# Designing a minibinder for a Streptomyces peptidoglycan binding-like domain

A tryptophan in a loop is the most distinctive residue of this site, which also offers several arginines and tyrosines. The target is a peptidoglycan binding-like domain-containing protein from Streptomyces, and the binder is a helical miniprotein of 65 residues. All structures and binding effects here are computed, and none has been measured.

Target sequence: MWGKFCRVAVAALLLTAATESAYAAEAGPAAALPRCSQAKSYHQATVPASPFGVDCLLTVGSQGPGVVALQRSLRRCYGSTIADDGIFGRRTQDALRYAQRQAGTEPDGVYGPNTRRAIKHHPDQWHIRCKRVP

Starting binder: FLDEFLEILFEEQRGNAPSMTEEEFLALARREYREALREMGLDSDDEISAEAEAAFVALYRRLTA

Backbone model:
Amino acid sequence: MWGKFCRVAVAALLLTAATESAYAAEAGPAAALPRCSQAKSYHQATVPASPFGVDCLLTVGSQGPGVVALQRSLRRCYGSTIADDGIFGRRTQDALRYAQRQAGTEPDGVYGPNTRRAIKHHPDQWHIRCKRVP
Amino acid sequence: FLDEFLEILFEEQRGNAPSMTEEEFLALARREYREALREMGLDSDDEISAEAEAAFVALYRRLTA
């Protein structure tokens, strides 16, 4: 049971891959992903990012501009009353779980690539609606 | 501006508003309104007009009716 989740590292999908591509789509361990230390414009939305791209992680204890981007999405798109202080605390975690539930993804309170694709994000311009991104 | 803002706020908060108090919704609306003004280069520190405040209240009541 436990080992079924281990094979989802992004880089691990070479081609041993044929039998495991379905499992790679599940939320395996994301320990190989960098933290979302930055914010980036991505498909006309502002999303958490690392220096290497938009595949990155935020969880309780994270800080910085990536957390601000997430918090602004939770505020604008999901009605959260949290501060956008760049500190991923319990209030931010609870707001993220709400957004995950609304988006139909696992409400684990961890922001990763699955959550990025599932939730709506704060648009770069106020008159654009909140939108999902790839 | 106000009408377009209210349309956006309606569309984005219609699913969330039932789980919010009026005070929480108004705080969100004011915050988002000031952000929109700031983005347009307008003074976001001015007091929000009575017209806008009344429109936010009316919108909440519409969304939670």

In the starting model, the binder's first two helices meet the target, and F1, E4, F5, A36, E39 and M40 gather around that tryptophan, W126. Each step makes a mutation in the baseline, the best design so far.

## E12R

Does E12R give the target a stronger partner than the baseline? No, it is predicted to give a weaker one.

The binder's E12, in helix 1, forms a salt bridge with target R76, hydrogen bonds to the backbone of C130 and packs against both residues. With arginine here, the complex cannot be modelled reliably. A positive charge facing R76 probably turns attraction into repulsion, and E12 stays.

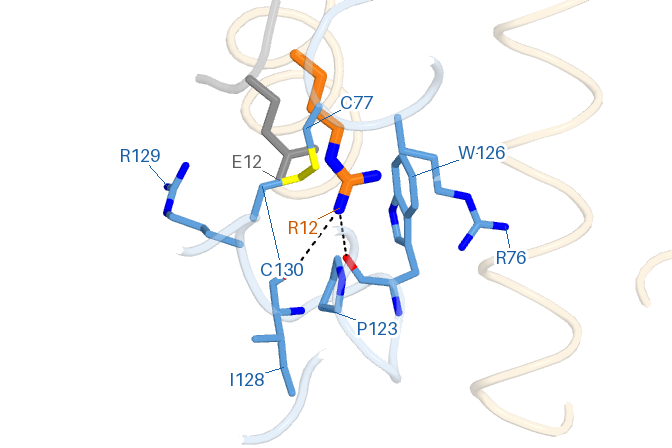
E12R near target R76, R129 and C130, with the old side chain in gray, the new one in orange and target residues in blue. Only one of the repeated predictions is pictured each time, with dashes for its possible hydrogen bonds; some don't hold up in repeat predictions, and the text doesn't count them.

## E11D

Is E11D good or bad for binding? Good, according to the prediction.

In helix 1, the binder's E11 rests against target R129. Aspartate forms a salt bridge with it, and binder I8 now packs against R129 too. The shorter side chain seems to place the same negative charge better. E11D joins the baseline.

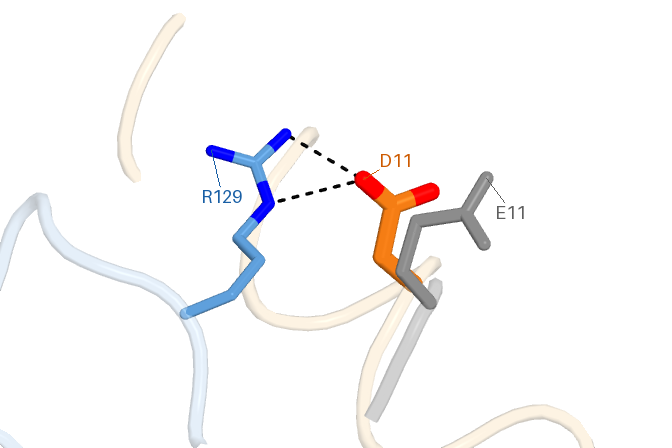
E11D beside target R129.

## N16Y

Is the N16Y variant expected to keep, gain or lose binding? It is likely to lose binding.

The binder's N16, in helix 1, lies against target Y78 and hydrogen bonds to Y98. Tyrosine packs against Y78, G79 and Y98 and bonds to the backbone of C77, but gives up the hydrogen bond to Y98. The broader contact apparently does not make up for it, so N16 remains.

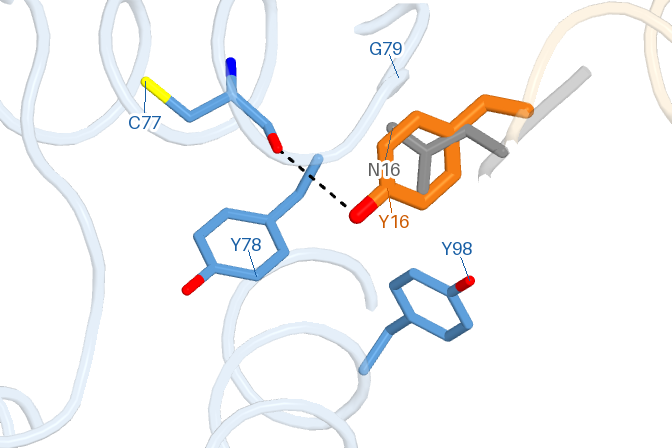
N16Y with target C77, Y78, G79 and Y98.

## E32A

Would E32A make a stronger or weaker binder? A weaker one, the model suggests.

In helix 2, the binder's E32 packs against target R76, which alanine only grazes. Binder E12 also loses its packing against C130, and binder E35 loses a salt bridge with R72. The long, acidic side chain may both complement R76 and steady nearby contacts, and E32 is retained.

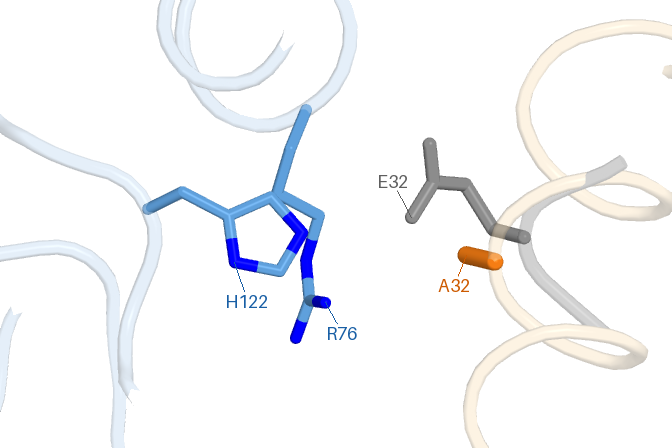
E32A near target R76 and H122.

## N16M

Does N16M offer the target a stronger partner? No, the prediction is for a much weaker one.

Methionine replaces the binder's amide beside target Y78 and Y98, and no dependable binding arrangement emerges. Its flexible, nonpolar side chain is a poor stand-in for a hydrogen-bonding group, which plausibly explains the loss. The baseline is unchanged.

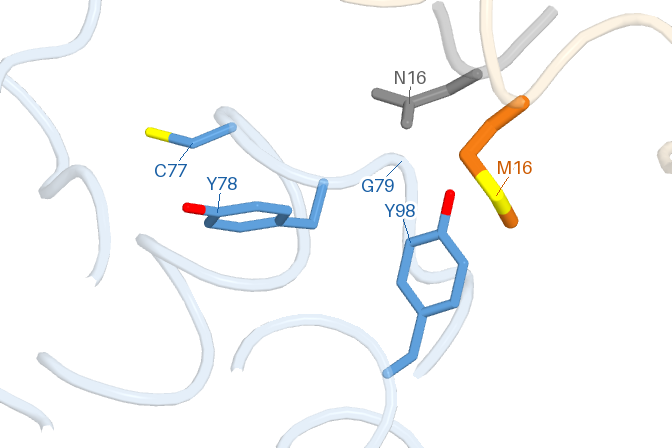
N16M with target C77, Y78, G79 and Y98.

## N16S

Good or bad for binding: N16S? It is computed to be bad.

Serine keeps this binder position polar, but it only brushes target Y78 and G79 and makes no hydrogen bond to Y98. Taken with tyrosine and methionine, this suggests that the spot needs both the polarity and the reach of asparagine, which stays.

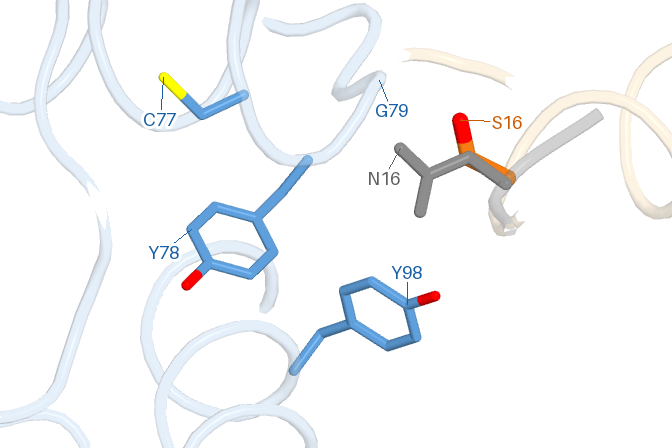
N16S with target C77, Y78, G79 and Y98.

## R31W

Should we expect R31W to keep, gain or lose binding? It is likely to lose a great deal.

The binder's R31, in helix 2, packs against target R75 despite their shared positive charge. Tryptophan removes that clash of charges, yet leaves the docking uncertain. Arginines can stack on one another, and a bulky, rigid ring may not fit the same space. R31 is kept.

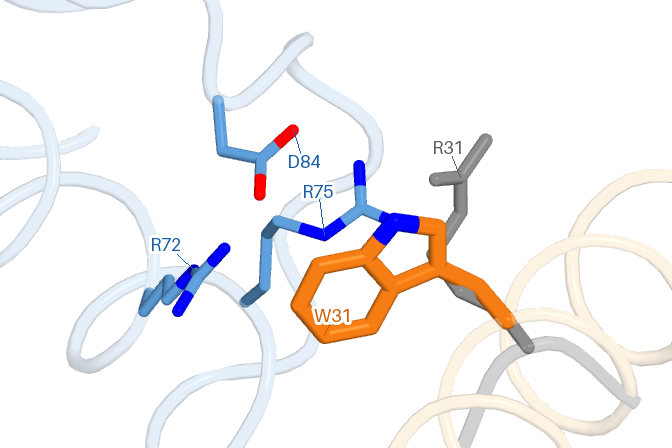
R31W near target R72, R75 and D84.

## L28S

With L28S, would you call the binder stronger or weaker? Stronger, as modelled.

The binder's L28, in helix 2, packs against target G79, whereas serine makes only a glancing contact with R75. No new bond explains the gain, though a smaller side chain may let the helix settle more comfortably. L28S is carried forward with E11D.

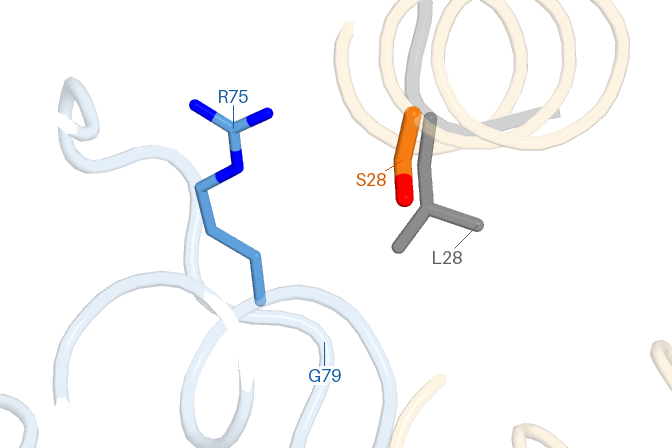
L28S near target R75 and G79.

## F5N

Does F5N make a stronger partner for the target? No, a far weaker one is predicted.

In helix 1, the binder's F5 sits against target W126. With asparagine, the model finds no convincing placement for the binder. A small polar amide probably cannot replace the ring's hydrophobic cover over the tryptophan, so F5 remains.

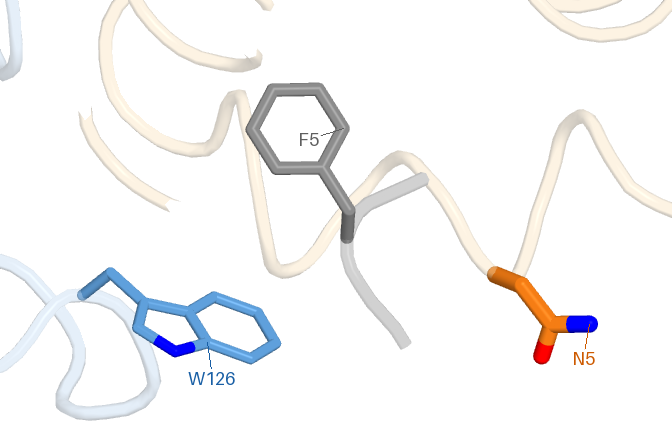
F5N beside target W126, with the variant overlaid on the baseline's pose.

## E7K

Is E7K good or bad for binding? The prediction says bad.

The binder's E7, in helix 1, makes only slight contact with target R129. Lysine does likewise, while binder E12 gains packing against R129. These contacts do not explain the decline, though a positive charge near the arginine may contribute. E7 stays.

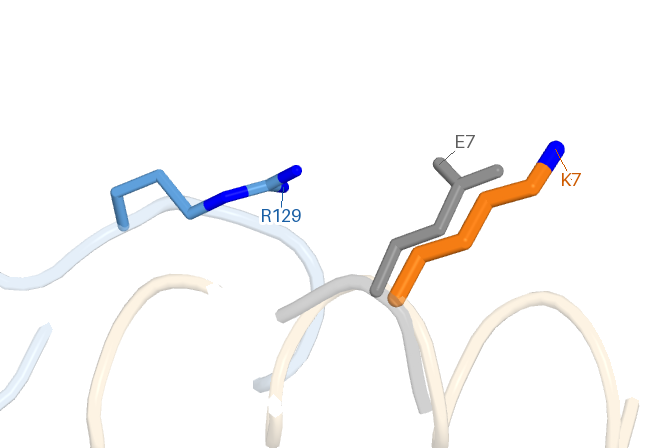
E7K near target R129.

## F1M

Is the F1M variant expected to keep, gain or lose binding? It is likely to gain binding.

At the binder's N-terminus, just before helix 1, methionine packs against target W126 as phenylalanine does. Binder E12 loses its packing against R76 but keeps the salt bridge. The contacts give no clear reason for the gain, although a flexible hydrophobic chain may fit the tryptophan more easily. F1M joins E11D and L28S in the baseline.

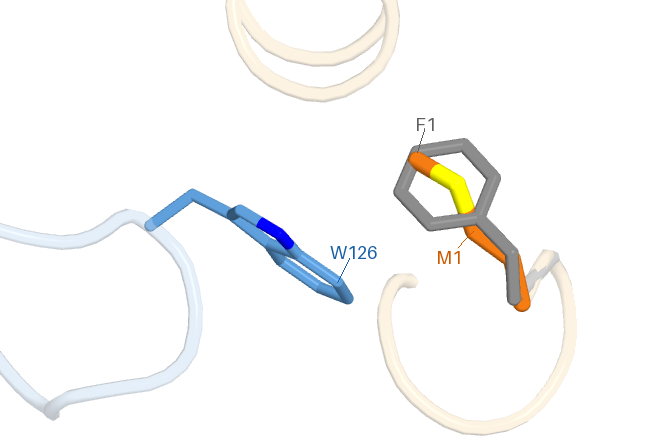
F1M beside target W126.

## E7D

Would E7D leave the binder stronger or weaker? Much weaker, by the prediction.

Aspartate keeps the negative charge at this binder position on the fringe of target R129, yet the complex has no reliable model. The faint original contact cannot account for this. Glutamate fares better than either lysine or aspartate, perhaps because it combines negative charge with a good fit to a helix, and it is retained.

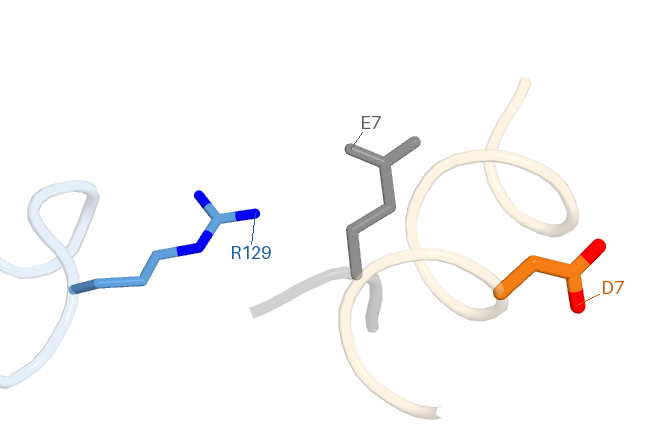
E7D near target R129, with the variant overlaid on the baseline's pose.

## S28Q

Does S28Q give the target a stronger partner than the baseline? No, it is modelled as a far weaker one.

The binder's S28 only skims target R75 and G79. Glutamine adds a hydrogen bond to the backbone of R75, binder N16 gains packing against G79, and binder E35 is no longer close to the similarly charged D84. These changes look favorable and leave the loss unexplained. Since serine outdoes both leucine and glutamine, small size may be what matters, and S28 stays.

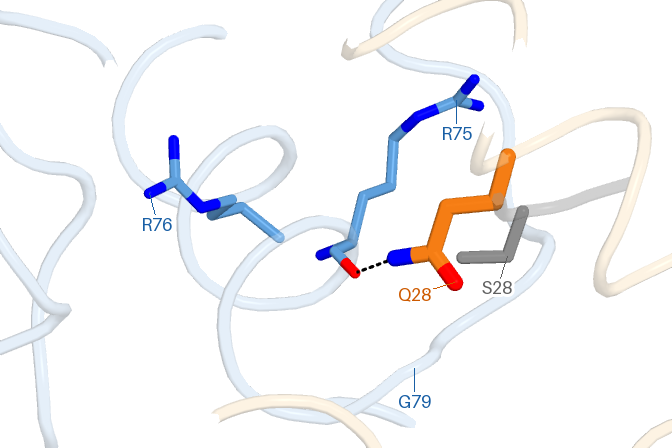
S28Q with target R75, R76 and G79.

## E12A

Good or bad for binding: E12A? It is predicted to be very bad.

Alanine removes the binder carboxylate that pairs with target R76 and bonds to the backbone of C130, and no trustworthy complex results. Because alanine brings no repelling charge, this suggests that the glutamate's own interactions are needed, and that their loss also hurts E12R. E12 is kept.

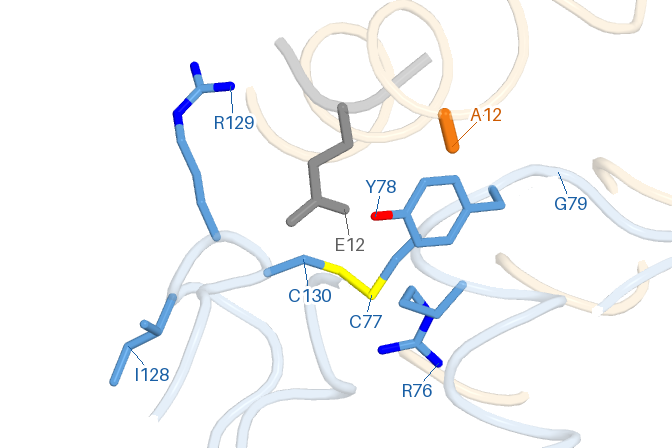
E12A near target R76, R129 and C130.

## E4K

Should E4K keep, gain or lose binding? It is likely to keep it, at about the same level.

In helix 1, the binder's E4 packs against target W126, and so does lysine, presumably through its carbon chain. The new positive charge lies close to R129, but binder E7 gains a salt bridge with that arginine, and the effects may cancel. The baseline keeps E4.

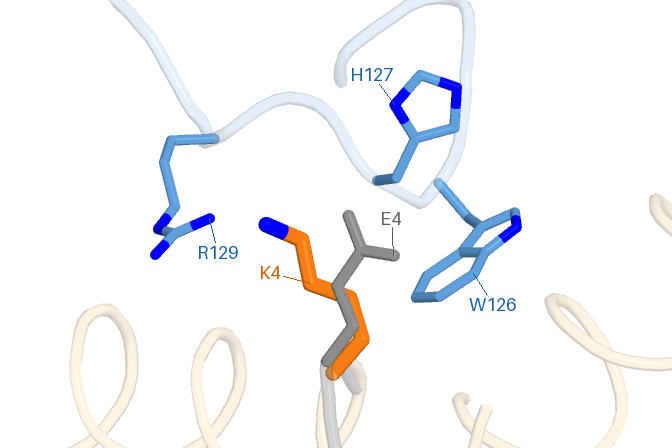
E4K with target W126, H127 and R129.

## G15A

Would G15A produce a stronger or weaker binder? The computed result is a much weaker one.

The binder's G15, in helix 1, makes only marginal contact with target Y98. With alanine, the binder's position on the target becomes uncertain. So light a contact explains little, but the methyl group may crowd the interface or restrict the backbone next to N16. G15 remains.

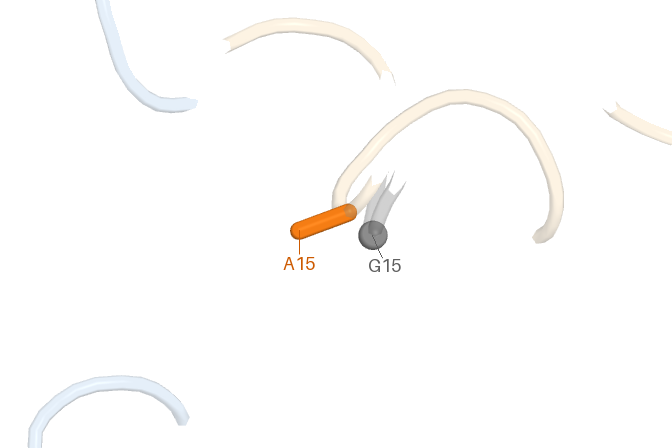
G15A, with the variant overlaid on the baseline's pose.

## What this target wants from a binder

The best design carries F1M/E11D/L28S. It is predicted to bind far better than the starting design, and its interface is modelled with confidence.

Final binder: MLDEFLEILFDEQRGNAPSMTEEEFLASARREYREALREMGLDSDDEISAEAEAAFVALYRRLTA

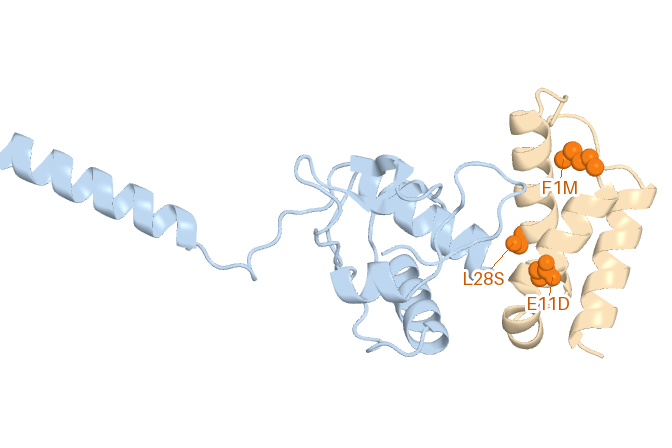
The final complex, with the target in pale blue, the binder in pale orange and the side chains that differ from the start as orange spheres.

The predictions favor hydrophobic cover for target W126, with methionine at binder position 1 and phenylalanine at 5. Binder I8, A36, E39 and M40 also pack there, though they are untested, and position 4 accepts either glutamate or lysine.

Around the target's arginines, the predictions favor acidic binder residues of the appropriate length: glutamate at 12 and 32 for R76, and aspartate at 11 and glutamate at 7 for R129. They also favor asparagine at 16 to hydrogen bond with target Y98, arginine over tryptophan at 31 beside target R75, and small residues at 15 and 28, namely glycine and serine.

The models argue against removing the carboxylate at binder position 12 or 32, putting a positive charge at 7 or 12, or shortening E7. They likewise disfavor a small polar residue at 5, replacing N16, and added bulk at 15 or 28, even when it brings a new hydrogen bond.